Side-chain swaps in a nanobody modelled against a PemK/MazF family toxin

The target was a type II toxin-antitoxin system toxin of the PemK/MazF family, from Betaproteobacteria. The site lay across several of its strands and adjoining loops. All structures and binding effects described here were inferred by computation, and none was measured.

Target sequence: MYEAGSIVLIPFPFSDLSSSKRRPVLMLTTADARNDFIAMPLTSKPQPSPSLALTAGPLPEGGHLPLASWIKTDTAFSLSTTQVIKTLGRISEENRIYCVQQFCRYLRQGR

Starting nanobody (VHH, 117 residues): QVQLVESGGGLVQSGDSLRLSCTASGRTSNILLMGWYRQAPGKRRELVADITSGGDTDYADSVKGRFTISRDNTKDTVYLQMNSLKPEDTAVYYCNALTWETMEDYWGKGTQVTVSS

Predicted starting complex, target first:
């Protein structure tokens, strides 16, 4: 069972390409009845606002990141749990809610 | 970048054990995940086991209970202990590393494991 706030690896691109790379994403939501969830991308490149910085090392609800990372809180997309390769860890509920709030704020402002 | 060198393959009999090693060099501090894949003739490359930078492991169902992946962070080395080997385990075994900074996969050249009955 995949919990909201989990950081997971997915194939990228999401197509049926014979060779695909893996990318980390944050699960903003758990899966719905059709096994879909809303995700935000992570990157190792420093990001301006809106974003959330994660420090290297242990994550609050389990797992570990080798380097500092940023969640891009201006970007969200839908994925299926069938695409999840591996769970890397989980951020705090406080930080998950922060990411949701940043995305909503971004949308309301229009830019 | 990251270079991966496997060792420890060979020819063994059914029921034997082998230990594979993979040593990473280059920008190894940004490695998120290391693991072992295998490819038998005429088959697709498949995951055998992997281990995260935090020490979390996963295994293919076909090897659970027989294979153990471990990591020595001081040597940037992962090991695959393969016990109770079966002819079905015959394949080329490849080391893989996923780097966090670039999100790129790196692959070793592979090491042959052959299990005779």
């Amino acid at each position: 069972m995949y919990e909201a706030g989990s950081i997971v690896l997915i194939p990228f691109p999401f197509s049926d390409l014979s060779s695909s790379k893996r990318r980390p994403v944050l699960m903003l939501t758990t899966a719905d009845a059709r096994n879909d969830f809303i995700a935000m991308p992570l990157t190792s490149k420093p990001q301006p606002s809106p974003s959330l910085a994660l420090t290297a090392g242990p994550l609050p609800e389990g797992g570990h990141l080798p380097l500092a990372s940023w969640i891009k809180t201006d970007t969200a997309f839908s994925l299926s749990t069938t695409q999840v390769i591996k769970t890397l860890g989980r951020i705090s509920e406080e930080n998950r809610i922060y990411c949701v709030q940043q995305f909503c704020r971004y949308l309301r402002q229009g830019r | 970048q990251v270079q991966l060198v496997e060792s420890g393959g060979g020819l063994v009999q059914s029921g034997d054990s082998l230990r594979l090693s993979c040593t990473a060099s280059g920008r190894t501090s940004n490695i998120l995940l290391m693991g072992w894949y295998r490819q038998a003739p005429g088959k697709r490359r498949e995951l055998v086991a992997d281990i995260t930078s935090g020490g979390d492991t996963d295994y293919a169902d076909s090897v659970k209970g027989r294979f153990t992946i471990s990591r020595d962070n001081t040597k940037d080395t992962v090991y695959l202990q393969m016990n109770s080997l079966k002819p079905e385990d015959t394949a080329v075994y490849y080391c893989n590393a996923l780097t966090w900074e670039t999100m790129e996969d790196y692959w070793g050249k592979g090491t042959q494991v052959t299990v005779s009955s």

Residues were numbered sequentially along each chain, without an antibody numbering scheme. In the starting model, the binder's CDR1 lay over the target's Leu9, Pro66, Leu67, Lys86 and Leu88, while CDR2 met His64 and Lys86. CDR3 reached across the target from Arg22 and Pro24 to Ser44 and Ser69. Each step applied swaps to the template, meaning the best binder so far, and was compared with it.

Step 1. D50H/D58G lowered predicted affinity. Both CDR2 aspartates had formed salt bridges with the target's Lys86, and the variant could not be placed reliably. Histidine is mostly neutral and glycine has no side chain, so the lysine probably lost its charge partners. The starting design remained the template.

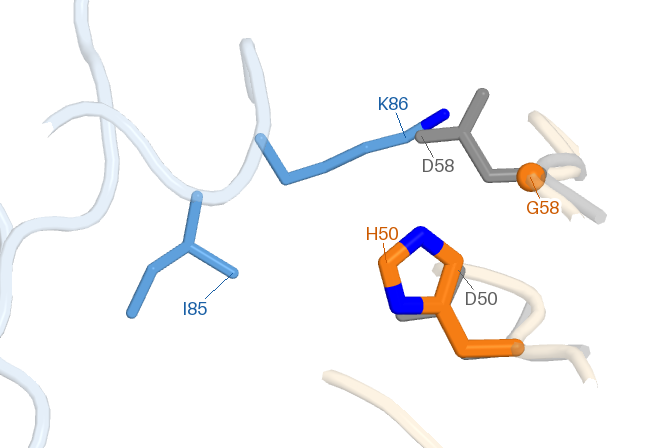
D50H/D58G beside target Ile85 and Lys86, with old side chains in gray, new ones in orange and target residues in blue. Dashes in these pictures mark polar contacts in a single prediction; the text follows the consensus of the predictions, so the two can differ.

Step 2. D56A/D105S scored far below the template and was dropped. The binder's Asp56, in CDR2, had only grazed the target's Lys86, whereas Asp105, in CDR3, had made a salt bridge with target Arg22. No dependable complex emerged. Losing that bridge to a neutral serine seemed the likelier cause, although the swaps were not separated.

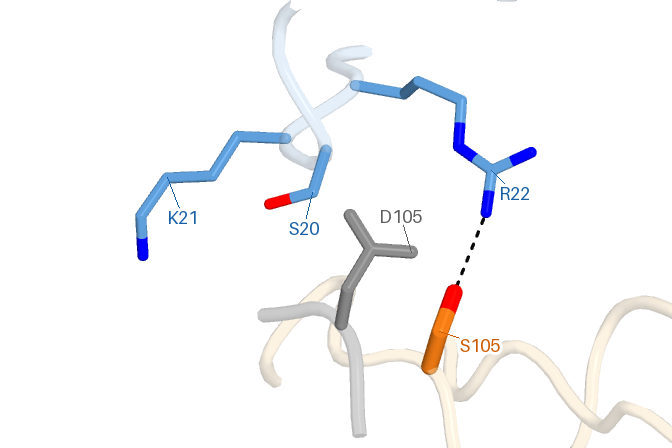
D105S near target Ser20, Lys21 and Arg22.

Step 3. For L32G/D58K, the predicted effect was strongly negative, and the pair was discarded. Leu32 in CDR1 had rested against the target's Leu9, Pro66 and Leu88, a greasy patch that glycine cannot cover. Lysine at binder position 58 would also set a positive charge beside target Lys86. Either might explain why the binding mode became uncertain.

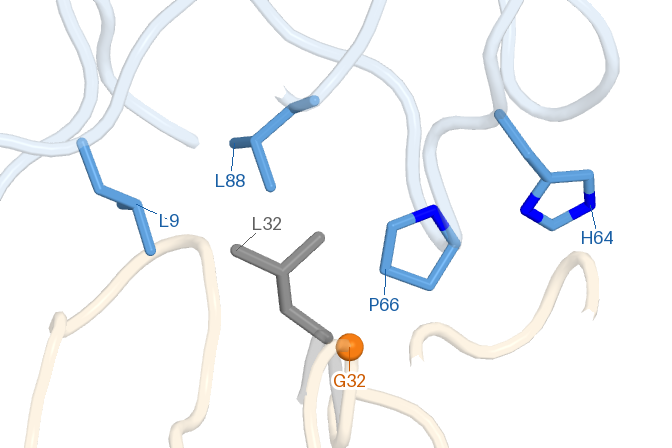
L32G, overlaid on the earlier design's pose, with target Leu9, His64, Pro66 and Leu88.

Step 4. L32M/W100S was predicted to be very harmful, leaving the template unchanged. Trp100 in CDR3 had spread over the target's Pro24, Leu42, Leu65, Pro66, Leu67, Ser69 and Leu88, and hydrogen-bonded to Ser69. Serine is probably too small to cover that surface, while methionine at binder position 32 kept the hydrophobicity but changed the shape. The model settled on no clear pose.

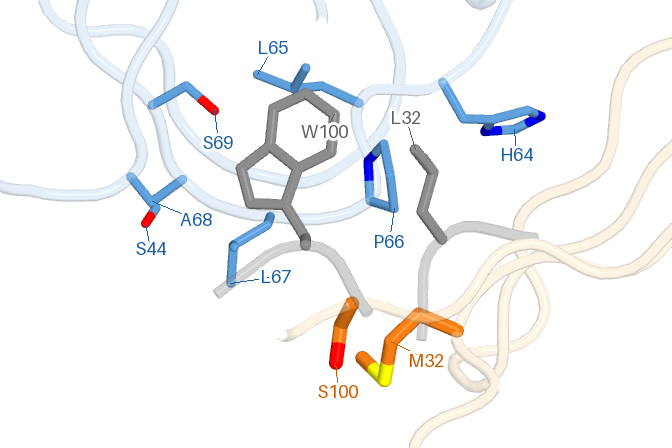
W100S and L32M with target Ser44 and the stretch from His64 to Ser69.

Step 5. Predicted affinity fell with N30M/D56L, which was not kept. Asn30 in CDR1 had leaned on the target's Leu67, and Asp56 had lain at the fringe of target Lys86. Both swaps put greasy side chains in place of polar ones at the edge of the interface. The variant's placement was unreliable, and the old contacts offered little explanation.

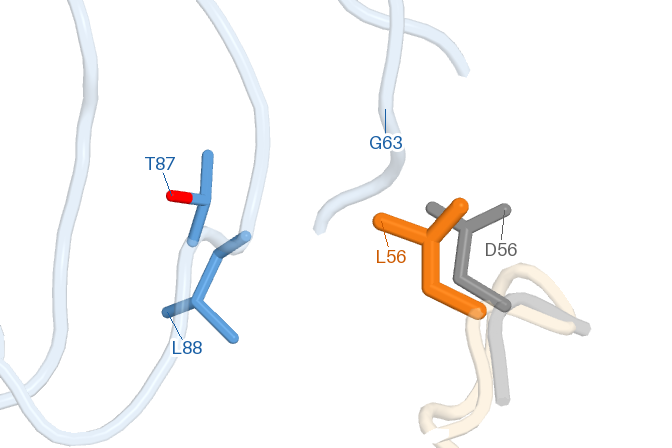
D56L near target Gly63, Thr87 and Leu88.

Step 6. W100Y/E101S raised predicted affinity sharply and became the template. In CDR3, Tyr100 kept the hydrogen bond to the target's Ser69 and the contacts with Leu65, Pro66 and Leu67, while leaving Pro24, Leu42 and Leu88 and settling against Ser44. The binder's Glu101 had made a backbone hydrogen bond to target Ser44, whereas Ser101 only brushed Ser44 and Leu67. A smaller ring with a polar tip may have suited this partly polar surface, but the gain could be assigned only to the pair.

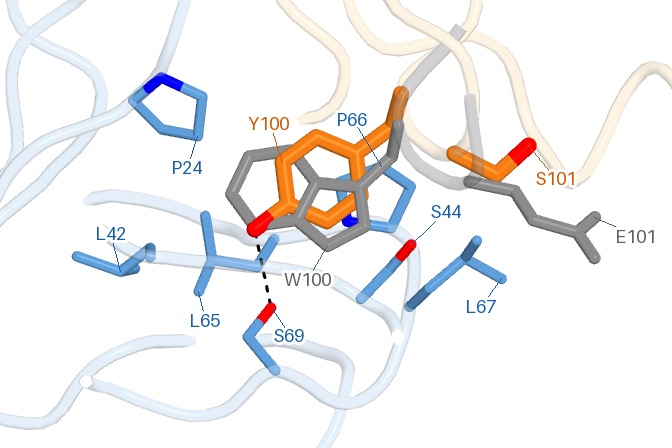
W100Y/E101S among target Pro24, Leu42, Ser44, Leu65, Pro66, Leu67 and Ser69.

Step 7. G54S/Y100W scored far below the new template and was set aside. Gly54 in CDR2 had skimmed the target's His64, and restoring tryptophan removed the tyrosine that bonded to target Ser69. No trustworthy pose resulted. This was consistent with a preference for tyrosine, but tryptophan had been accommodated in the starting design, so the new serine may have shared the blame.

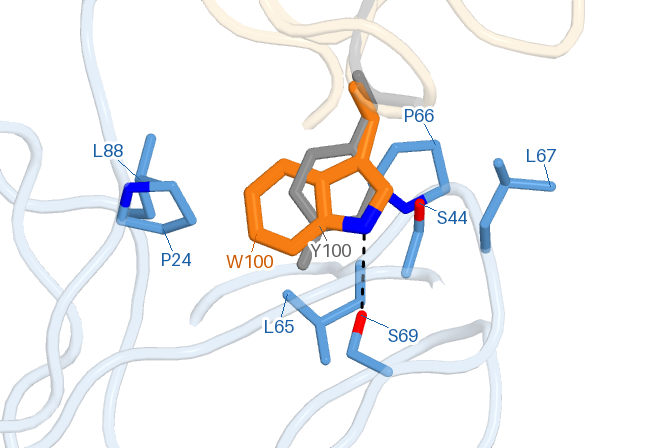
Y100W with target Pro24, Ser44, Leu65, Pro66, Leu67, Ser69 and Leu88.

Step 8. The predicted effect of G54E/L98Y was negative, so the template stood. Glu54 lay against the target's His64. In CDR3, Tyr98 kept leucine's contact with target Arg22, hydrogen-bonded to its backbone and reached target Leu9. The binder's Asn96, Tyr100 and Met103 gained contacts with target Arg22, Leu88 and Arg23, respectively. However, binder Leu32 left target Leu9, binder Thr52 left target Lys86, and binder Ser53 lost its hydrogen bond to target His64. The larger side chains may have shifted the binder at the expense of CDR1 and CDR2.

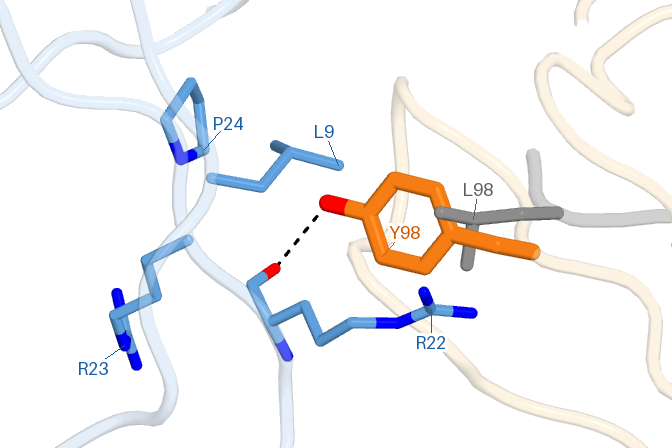
L98Y beside target Leu9, Arg22, Arg23 and Pro24.

Step 9. With S101Y/M103E, predicted affinity fell steeply, and neither swap was retained. In CDR3, Ser101 had lightly touched the target's Ser44 and Leu67, and Met103 had lain along target Arg22 and Pro24. The complex could no longer be modelled with confidence. Tyrosine may have crowded the loop, and glutamate, despite the nearby arginine, may have been a poor substitute for nonpolar contact.

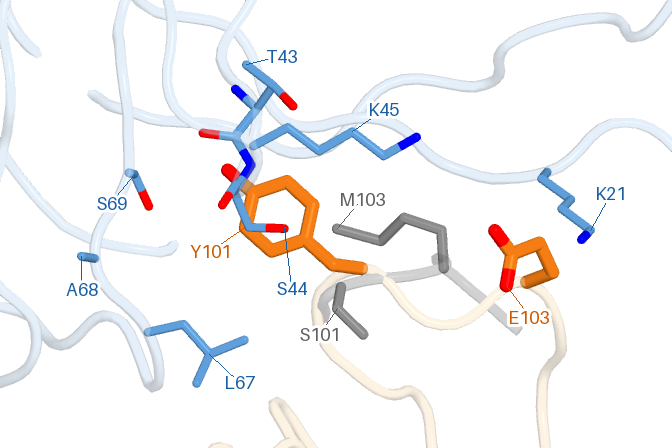
S101Y/M103E, overlaid on the earlier design's pose, with target Lys21, Thr43, Ser44, Lys45, Leu67, Ala68 and Ser69.

Step 10. N30R/L33Q was predicted to be highly harmful and went no further. In CDR1, Asn30 had by then only grazed the target's Pro66 and Leu67, while Leu33 had pressed against target Lys86. Leucine suits the hydrocarbon stem of a lysine, and glutamine may have fitted it less well. Arginine also added charge near a nonpolar loop. The variant's orientation remained unresolved.

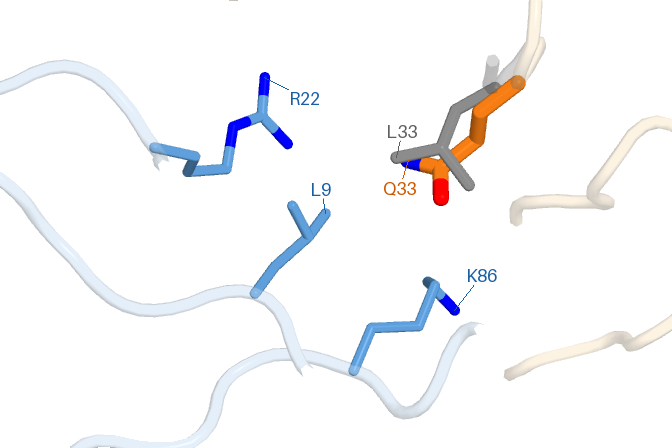
L33Q, overlaid on the earlier design's pose, near target Leu9, Arg22 and Lys86.

Step 11. L32M/L98E scored well below the template, which was retained. The two binder leucines had covered the target's Leu9, Pro66 and Leu88 (from position 32) and Arg22 (from position 98). No convincing pose was found. Glutamate might have been expected to pair with the arginine, but nonpolar contact with its stem may have mattered more; the methionine could also have been responsible.

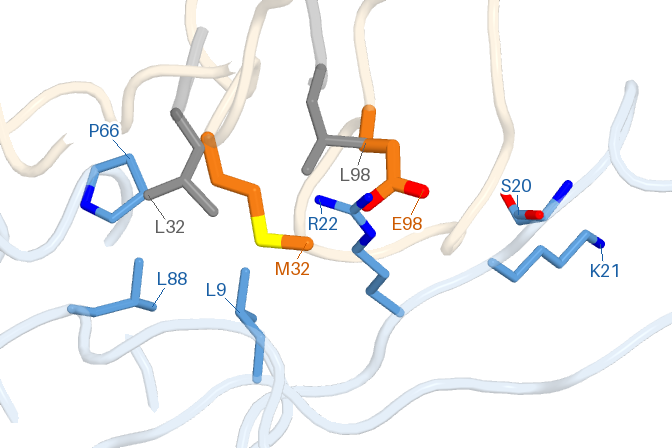
L32M/L98E with target Leu9, Ser20, Lys21, Arg22, Pro66 and Leu88.

Step 12. A large drop in predicted affinity followed L32S/D105G, and the pair was rejected. Serine offered little to the target's hydrophobic patch around Pro66 and Leu88, and glycine could not replace the salt bridge from binder Asp105 to target Arg22. The loss of both anchors plausibly explained the lack of a well-defined complex.

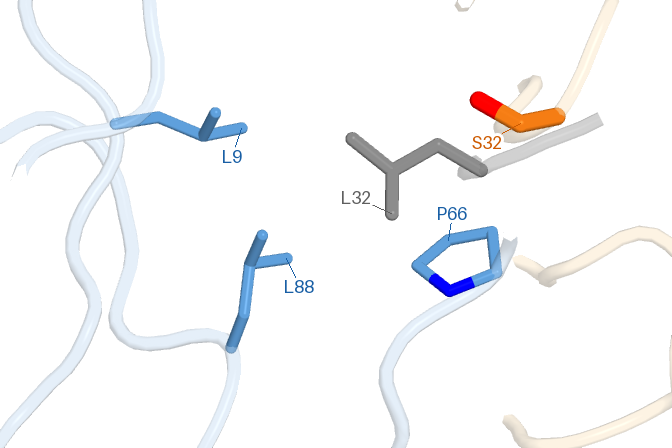
L32S facing target Leu9, Pro66 and Leu88.

Step 13. L33Y/G54N had a strongly negative predicted effect and was not carried forward. The binder's Leu33 had sat against target Lys86, and its Gly54 had just reached target His64. Both replacements were larger and may have crowded these spots, though the pose was too uncertain to show it.

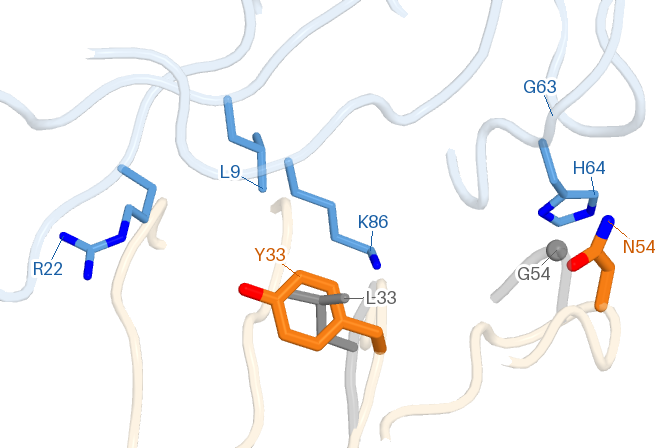
L33Y/G54N near target Leu9, Arg22, Gly63, His64 and Lys86.

Step 14. Predicted affinity fell far below the template's with S53R/D105S, which was discarded. Ser53 in CDR2 had nestled against the target's His64 and hydrogen-bonded to it, an arrangement a long arginine would struggle to reproduce. The binder again gave up its salt bridge to target Arg22 and, as in steps 2 and 12, lacked a reliable pose.

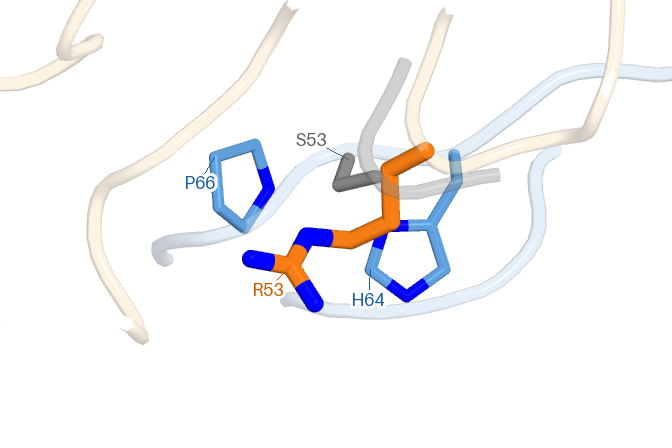
S53R beside target His64 and Pro66.

Step 15. G55D/T99L was predicted to be helpful and became the template. Neither position 55 in CDR2 nor position 99 in CDR3 touched the target consistently, before or after. Elsewhere, binder Asn30 settled onto target Leu67, and binder Ser101 gained a backbone hydrogen bond to target Lys45. The benefit was presumably indirect, perhaps through loop shape, and could not be traced to either swap alone.

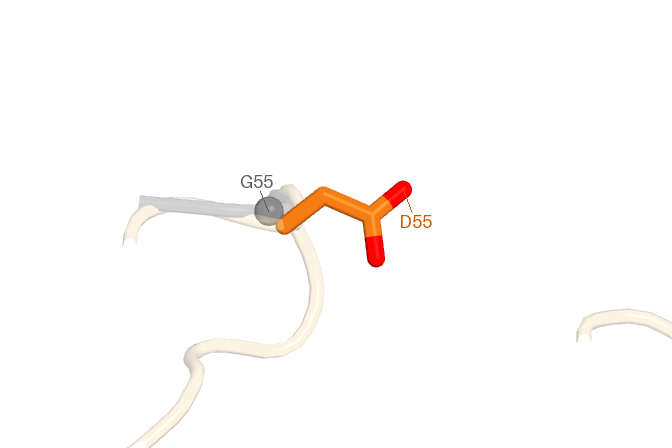
G55D, with no target residue close enough to be drawn.

Step 16. L33F/L98F scored far below this template and was abandoned. The binder's Phe33 kept contact with target Lys86 and added Leu9 and Arg22, while Phe98 kept target Arg22 and also reached Leu9. Meanwhile, binder Leu32 lost target Leu9, and binder Ser101 lost its bond to target Lys45. Two rings converging on the same residues may have crowded the interface, so that wider contact brought no predicted benefit.

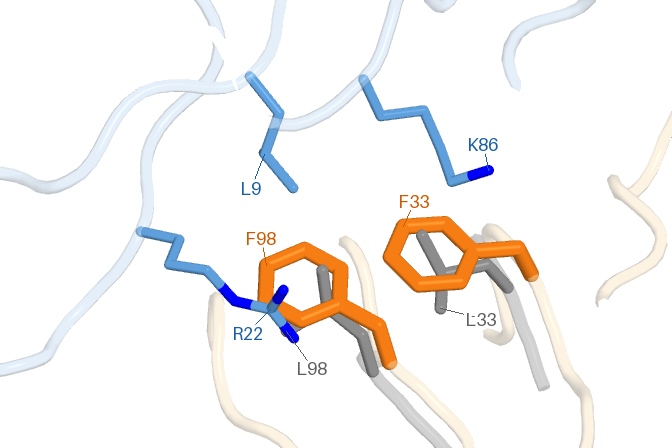
L33F/L98F with target Leu9, Arg22 and Lys86.

Step 17. D58N/Y100V was predicted to be severely harmful, and the template stayed. Asparagine kept roughly the shape of the binder's Asp58 but lacked the charge that paired with target Lys86. Valine had neither the ring that lay along target Leu65 to Leu67 nor a group able to bond to target Ser69. Either loss might account for the poorly defined pose.

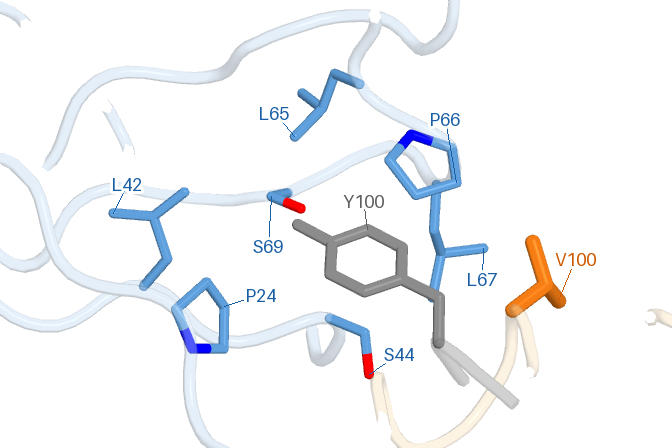
Y100V among target Pro24, Leu42, Ser44, Leu65, Pro66, Leu67 and Ser69.

Step 18. L32I/S101H lowered predicted affinity and was not adopted. The binder's Ile32 still met target Pro66 and Leu88, but no longer Leu9. His101 rested on target Leu67 without serine's backbone hydrogen bond to target Lys45. Altered branching at position 32 or added bulk at 101 may have disturbed the fit.

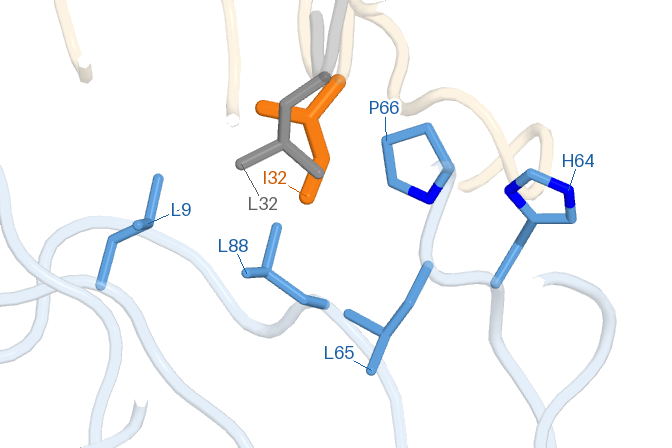
L32I with target Leu9, His64, Leu65, Pro66 and Leu88.

Step 19. Predicted affinity rose with M34V/E104K, and both swaps were kept. Position 34 in CDR1 had no lasting target contact with either side chain. In CDR3, Glu104 had formed a salt bridge with the target's Lys21, whereas Lys104 made no regular contact, and binder Leu32 also lost touch with target Leu9. The contacts did not explain the gain, but they suggested that these two interactions were dispensable.

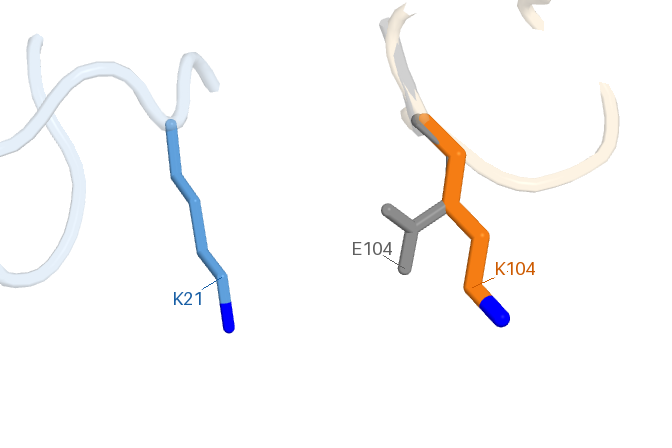
E104K near target Lys21.

The design from step 19 was the best overall. It carried M34V/G55D/T99L/W100Y/E101S/E104K, scored far above the starting nanobody in predicted affinity, and had a confidently modelled interface.

Final sequence: QVQLVESGGGLVQSGDSLRLSCTASGRTSNILLVGWYRQAPGKRRELVADITSGDDTDYADSVKGRFTISRDNTKDTVYLQMNSLKPEDTAVYYCNALLYSTMKDYWGKGTQVTVSS

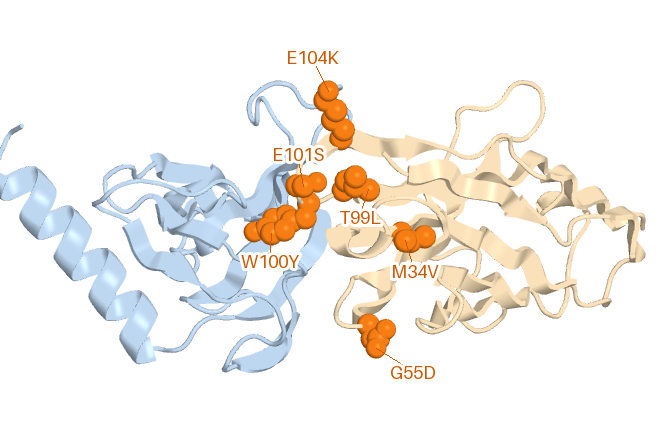
The final complex, with the target in pale blue, the binder in pale orange and side chains that differ from the start as orange spheres.

Because swaps always came in pairs, the preferences of individual positions remained inferences. The predictions favored acidic partners for two basic target residues: binder Asp50 and Asp58 for Lys86, and binder Asp105 for Arg22. Leucines at binder positions 33 and 98 lay against those same residues, respectively. In the final model, binder Thr52 and the backbone of Asp56 also engaged target Lys86, binder Asn96 hydrogen-bonded to target Arg22, and binder Met103 covered target Arg23 and Pro24.

Around the target's loop from Leu65 to Leu67, the predictions favored an aromatic ring able to hydrogen-bond to target Ser69, best supplied by binder Tyr100 with a small Ser101 beside it. They also favored binder Leu32 over target Pro66 and Leu88, and the small Ser53 and Gly54 near target His64. They disfavored variants that removed the aspartates at binder positions 50, 58 or 105, replaced Leu32, put aromatic or polar side chains at 33 or 98, added bulk at 53 or 54, or lost the ring at 100.